The starting design was a 117-residue nanobody (VHH) directed at a cupin type-2 domain-containing protein. No experiments were done: the structures and all effects on binding come from a model's predictions.

Target sequence: MKPINVKEKFKSFKAQWSPHQIAVVDNMQVLLAKLKDEFVWHKHEQEDELFFVQKGTLEMHFRDSIEIVNQGEIIVVPKGVEHCPKTQNGEEVHVLLFEKLDTKHTGNVIDKKTKTHYPKI

Starting nanobody: QVQLQESGGGLVQPGGSLRLSCAASGFTFSKANMRWYRQAPGEEREFVAFINSSGDKTNYADSVKGRFTISRDNGKNTLYLQMNSLKPEDTAVYFCVATRPGEPDSWGQGTQVTVSS

Co-folded model of the target and the binder:
Amino acid sequence: MKPINVKEKFKSFKAQWSPHQIAVVDNMQVLLAKLKDEFVWHKHEQEDELFFVQKGTLEMHFRDSIEIVNQGEIIVVPKGVEHCPKTQNGEEVHVLLFEKLDTKHTGNVIDKKTKTHYPKI
Amino acid sequence: QVQLQESGGGLVQPGGSLRLSCAASGFTFSKANMRWYRQAPGEEREFVAFINSSGDKTNYADSVKGRFTISRDNGKNTLYLQMNSLKPEDTAVYFCVATRPGEPDSWGQGTQVTVSS
């Protein structure tokens, strides 16, 4: 087994809103994603989702609050909680995601950002 | 109804200071994140500064960092921008912007700042 350099893995792809798998831990996966502007409002009925900000500042919108997640901070979105990740001021934000392997959708919302399979890198 | 009213703009010499205020009403100010944007003639609106609802997290555009300070008084429903060491390139209309949970952004009407010798 070899260490994974997260910064180097971010250099291997450019696509925004496109999670890329870098590791599997038991029934969980570690994904990297580049975020810009805003996603769609969605929720995951059956799984929690951890966001760990690697670069930039994530603005996580919930229906009743807005949480600012700085570089080096995490936020866990519990299952069933509707949320919309956004970035500030047109900046690209790099996040590490930790979630169950079977997360293949944007929650209950269909749109062009929905992926059925995450690329491995 | 959401209302944001900017004030404190004016004409100032380079190197001078101004303090902008934004009086807010019609919503729960203490739950909103607040921003200042500016727009120079013929330009797109440009981010200036950000402050979260509790006031403990702030962010600034590189062009104003170290010279401008955003603050808020949740007891008075007022957002502030202290502008020091003003330069001609700071000349713009400055807008107060409120982001409420689950709502689109709300924009004020703006206040003119002119930095000229």

Residues are numbered sequentially along each chain, not by an antibody scheme. The nanobody lay across the target's strands and adjoining loops. In CDR1, N33 rested on target I66 and R35 formed a salt bridge with target E59. In CDR2, F50 and K57 lay against target I68, with K57 also hydrogen-bonding to that residue's backbone and pairing with target E73. P101 of CDR3 covered target D64, S65 and I66, while framework F47 met target N89. Every edit was made in the nanobody and judged against the current lead, the best design up to that point.

The first round tried N33Y, which was predicted to impair binding. The asparagine had sat against target I66, but with tyrosine the nanobody could not be placed reliably. The ring may have been too large for the space.

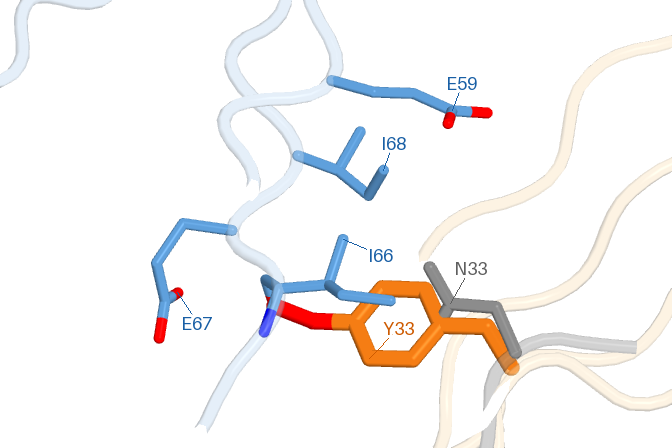
N33Y near target E59, I66 and I68, with the old side chain gray, the new one orange and target residues blue. These views use one predicted model apiece and draw its polar contacts as dashes; the description keeps to bonds found in a majority of the models.

N33V, at the same position, was strongly favored by the calculation. Valine kept the contact with target I66 while replacing a polar amide with a compact hydrocarbon, probably a better partner for isoleucine. This variant became the current lead.

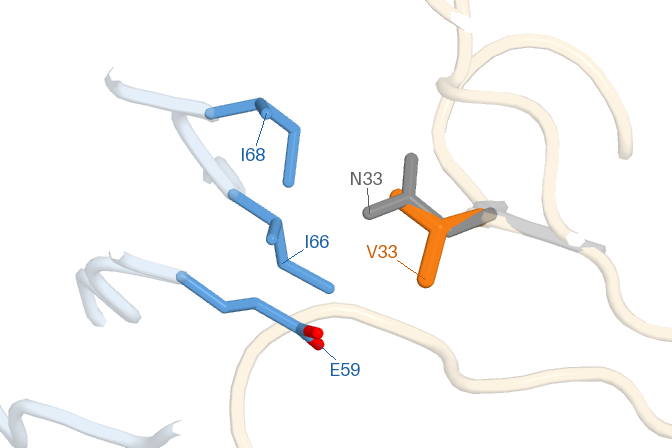
N33V beside target E59, I66 and I68.

In CDR3, P101M was predicted to impair binding severely. Proline had fitted against target D64, S65 and I66, whereas methionine gave no dependable binding pose. Proline's ring restricts the backbone, so it may have been shaping the loop as well as touching the target.

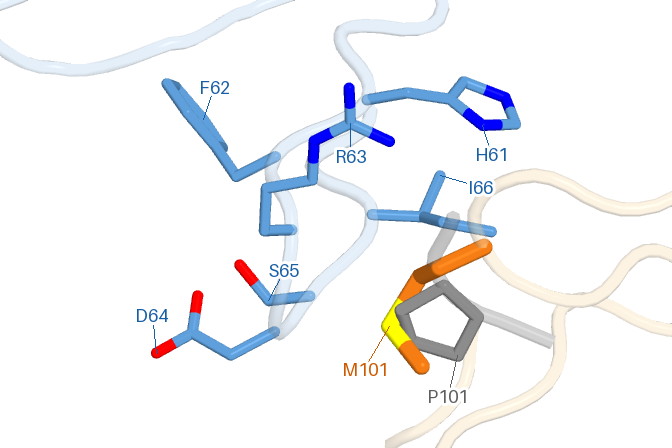
P101M with the target stretch from H61 to I66.

The calculation disfavored T99V, also in CDR3. Threonine had only grazed target H61 and I66, and valine did the same while brushing target E59. The two side chains are similar in shape, which suggests a role for the hydroxyl, though no target contact showed one.

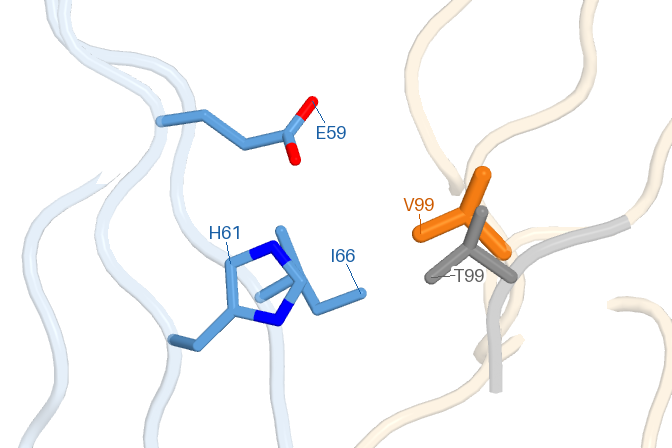
T99V near target E59, H61 and I66.

K31Y+P101W was strongly disfavored. K31 in CDR1 had made only glancing contact with target D64, while P101 had lain firmly on that region. With both aromatics present, no reliable pose emerged. Losing the proline was a plausible cause, but the edits were not separated.

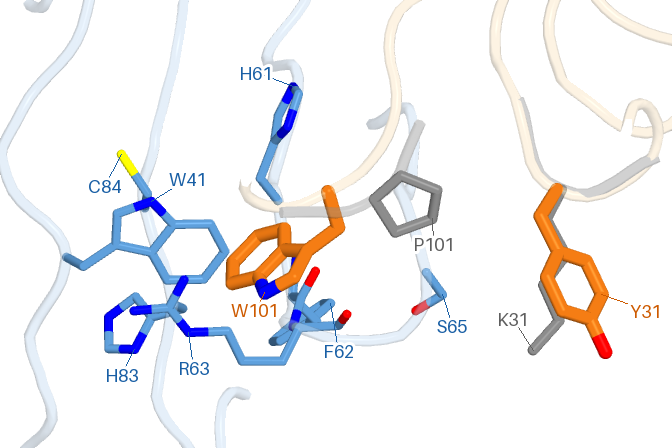
K31Y+P101W laid onto the earlier design's pose, with target W41, H61, F62 and R63.

The next round combined V33I+E103G and was predicted to improve binding. Isoleucine, one carbon larger than valine, held on to target I66 and also reached target E59. Position 103 in CDR3 had no lasting target contact before or after, although glycine removes a charge and loosens the backbone. Either edit could have contributed, and both were carried into the current lead.

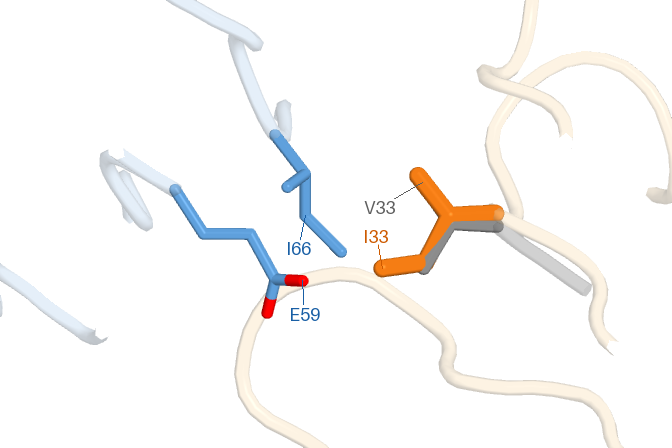
V33I beside target E59 and I66.

For N59S+T99W, the calculation predicted a large impairment. N59 in CDR2 had been at the fringe of target Q88, and T99 at the fringe of target H61 and I66. The variant had no trustworthy pose. Tryptophan may have crowded the interface, though the serine could also have mattered.

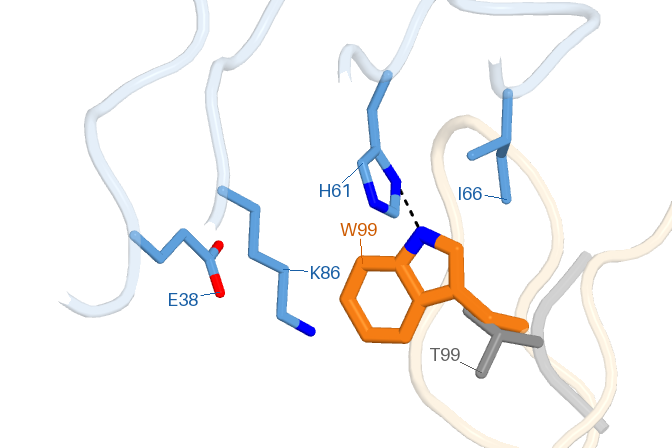
T99W near target H61, I66 and K86.

I33V+G102R was heavily disfavored by the calculation. Returning to valine gave up the contact with target E59. In CDR3, G102 had skimmed target W41, F62 and R63, and arginine now lay on W41 and R63 and formed a salt bridge with target E82. It also brought positive charge close to R63, so repulsion, the smaller residue at 33, or both may have outweighed the new bridge.

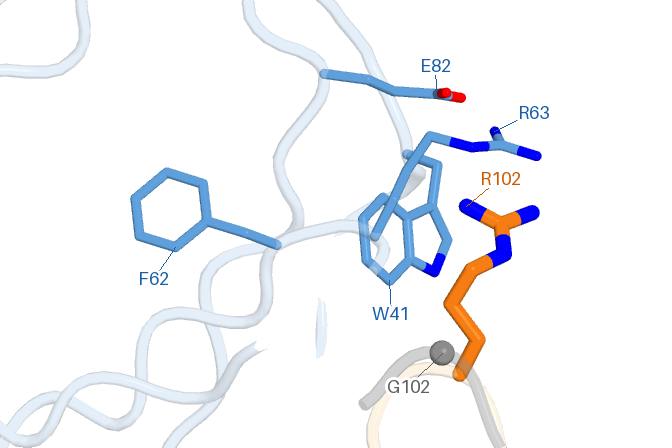
G102R among target W41, F62, R63 and E82.

With P101V, binding was predicted to be greatly impaired. Valine covered target D64, S65 and I66 just as proline had, and nanobody I33 even gained contact with target I68. The contacts therefore did not explain the loss, which pointed again to proline's hold on the backbone.

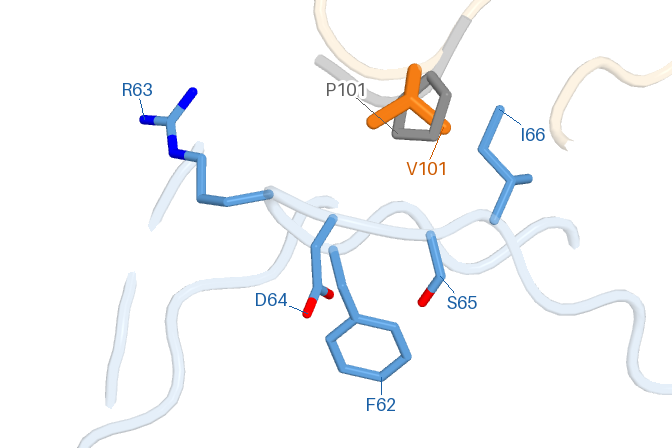
P101V against target D64, S65 and I66.

The pair T99V+P101W was strongly disfavored. In place of T99's light touch on target H61 and I66 and P101's fit on target D64 to I66, there was no reliable pose at all. This agreed with the earlier single edits at both positions.

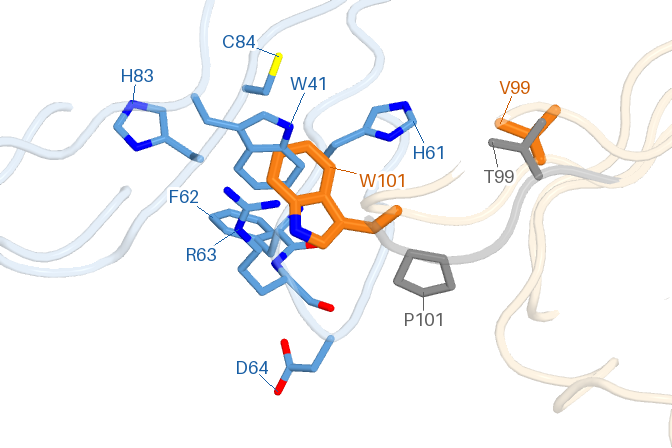
T99V+P101W laid onto the earlier design's pose, with target W41, H61, F62 and R63.

G102V left predicted binding essentially unchanged. Valine turned glycine's faint contacts with target W41 and R63 into real packing, and the backbone of nanobody P101 gained a hydrogen bond to target H61. These gains may have been offset by the loss of glycine's conformational freedom. The current lead kept G102.

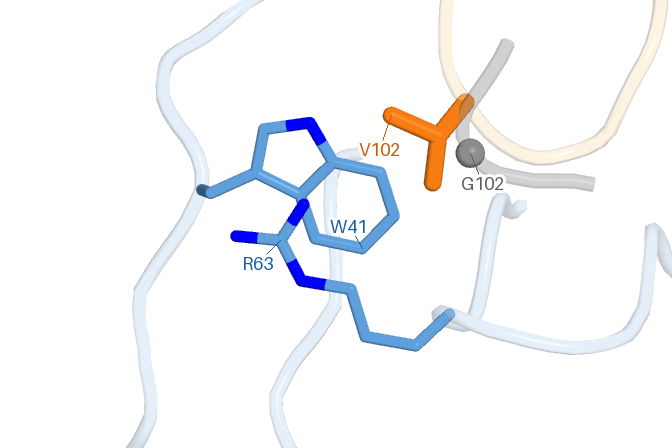
G102V beside target W41 and R63.

In CDR2, F50H was disfavored by the calculation. Histidine stayed on target I68, as phenylalanine had, while nanobody I33 gained contact with I68 and nanobody R35 with target Q88. Nothing in these contacts accounted for the poorer result.

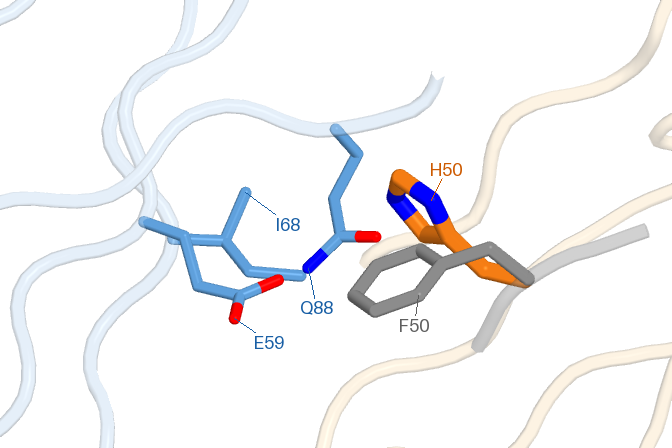
F50H near target E59, I68 and Q88.

F50I was predicted to impair binding sharply. Isoleucine also lay on target I68, but nanobody I33 lost its contact with target E59. Branching close to the backbone may have disturbed the neighboring side chains, and hydrophobic contact with I68 was evidently not enough.

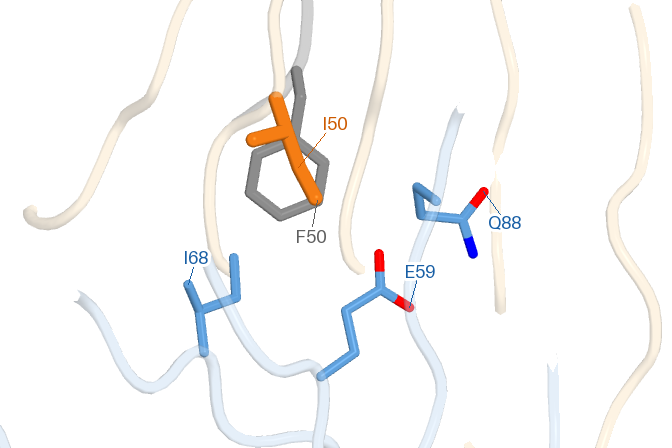
F50I near target E59, I68 and Q88.

The calculation strongly disfavored F50Y+G102R. Tyrosine kept target I68 and extended to target Q88, and nanobody I33 gained I68. Unlike the glycine, R102 lay against target R63, hydrogen-bonded to its backbone and formed a salt bridge with target D64. The added contacts did not explain the decline. Both variants carrying R102 had fared badly, but neither tested it alone.

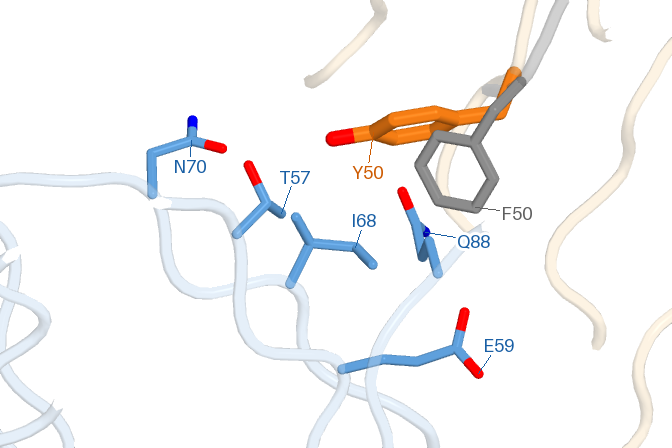
F50Y with target T57, E59, I68, N70 and Q88.

G102L was predicted to impair binding. Leucine settled on target W41 and R63, which glycine had only skimmed. Since valine had met the same residues at no net cost, leucine's extra size was a possible reason.

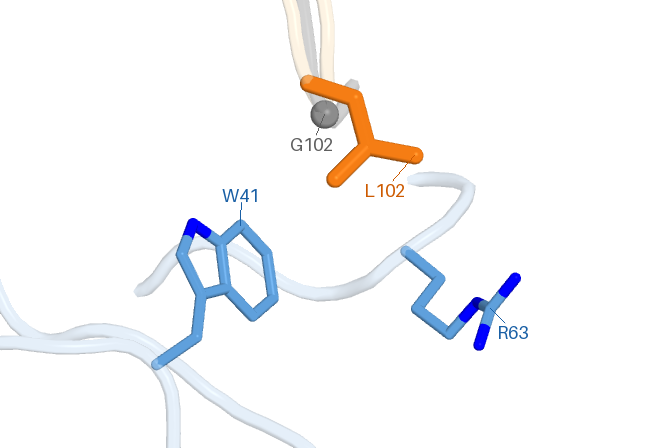
G102L beside target W41 and R63.

F50E was favored by the calculation. Glutamate still lay against target I68, presumably through its methylene groups. Elsewhere, nanobody I33 gained target I68, R35 gained target Q88 and N59 formed a hydrogen bond to target N70, while F47 lost target N89. The I33 and R35 gains had also come with histidine, so the N70 bond, or a carboxylate near the nanobody's own R35, was a likelier source of the benefit. E50 joined the current lead.

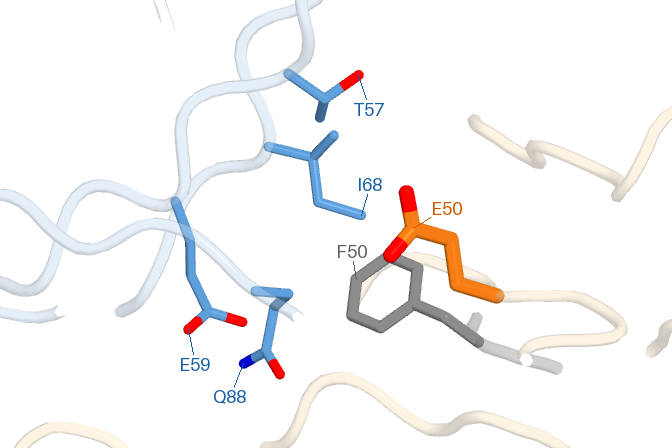
F50E with target T57, E59, I68 and Q88.

Tried on this background, G102V was neither favored nor disfavored. The backbone of G102 had by now formed a hydrogen bond to target H61. Valine instead packed on target W41 and R63, and the backbone of nanobody P101 took over the bond to H61. The exchange appeared to be even, and glycine was retained.

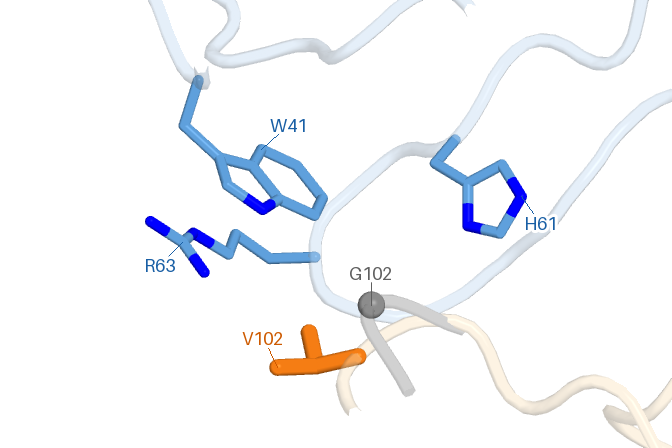
G102V near target W41, H61 and R63.

A large impairment of binding was predicted for R35T+E50A. Both shorter side chains fell out of steady contact, removing the salt bridge from 35 to target E59, its packing on target Q88 and the packing of 50 on target I68. Nanobody N52 also lost I68, and N59 lost its bond to target N70. Reach and charge probably mattered here, though the cost could not be divided between the edits.

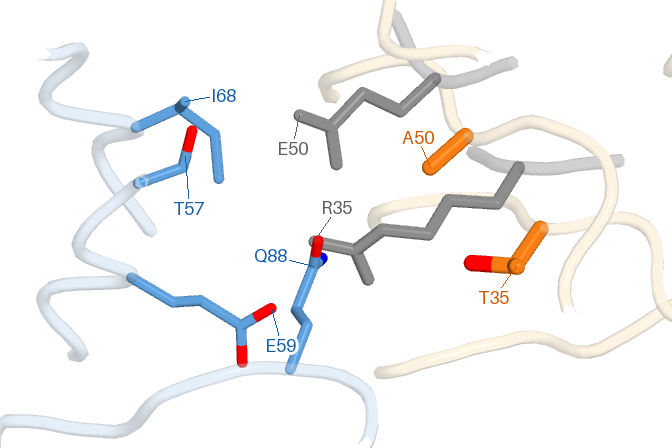
R35T+E50A with target T57, E59, I68 and Q88.

E50F+N59H was disfavored by the calculation. Phenylalanine lay on target I68 and Q88, and nanobody F47 regained target N89. Histidine, however, gave up the hydrogen bond to target N70 and merely brushed Q88. Nanobody I33 lost I68, R35 lost Q88 and G102 lost its backbone bond to target H61. Much of the arrangement seen with E50 had come undone, and the current lead stood.

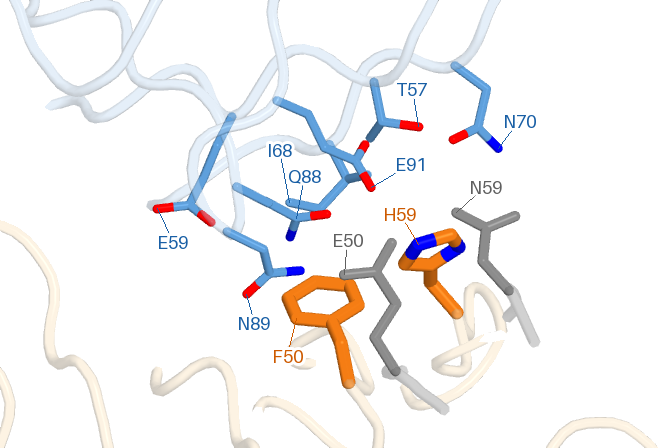
E50F+N59H with target E59, I68, N70, Q88 and N89.

The best design overall carried N33I+F50E+E103G relative to the start. It was predicted to bind far better than the starting nanobody, with a confidently modelled interface.

Final nanobody: QVQLQESGGGLVQPGGSLRLSCAASGFTFSKAIMRWYRQAPGEEREFVAEINSSGDKTNYADSVKGRFTISRDNGKNTLYLQMNSLKPEDTAVYFCVATRPGGPDSWGQGTQVTVSS

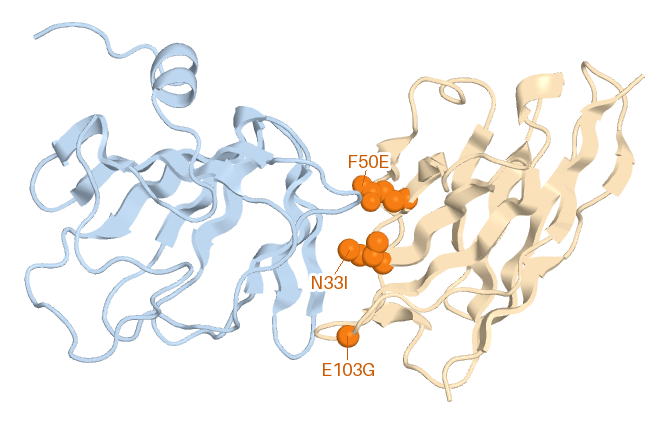
The final complex, with the target pale blue, the nanobody pale orange and side chains that differ from the start as orange spheres.

For this target, the predictions favor a binder that covers the strand residues I66 and I68 and meets the charged and polar groups around them. Nanobody position 33 is best served by a branched aliphatic side chain, with isoleucine spanning target E59, I66 and I68. Glutamate is preferred at 50, where it lies on I68 along with nanobody N52 and K57. In the modelled complex, R35 and K57 supply positive charges for target E59 and E73, while N59 and framework Y37 hydrogen-bond to target N70 and N89. In CDR3, the predictions favor threonine at 99, proline at 101 against target D64 to I66, and glycine or valine at 102.

The calculation argues against tyrosine at 33, histidine or isoleucine at 50, leucine at 102, replacing P101, and shortening 35 and 50 together. Tryptophan at 99 and arginine at 102 are also suspect, although each appeared only alongside another edit. Added contacts alone were a poor guide to predicted binding, which seemed to depend more on side chains that fitted the space and preserved the shape of CDR3.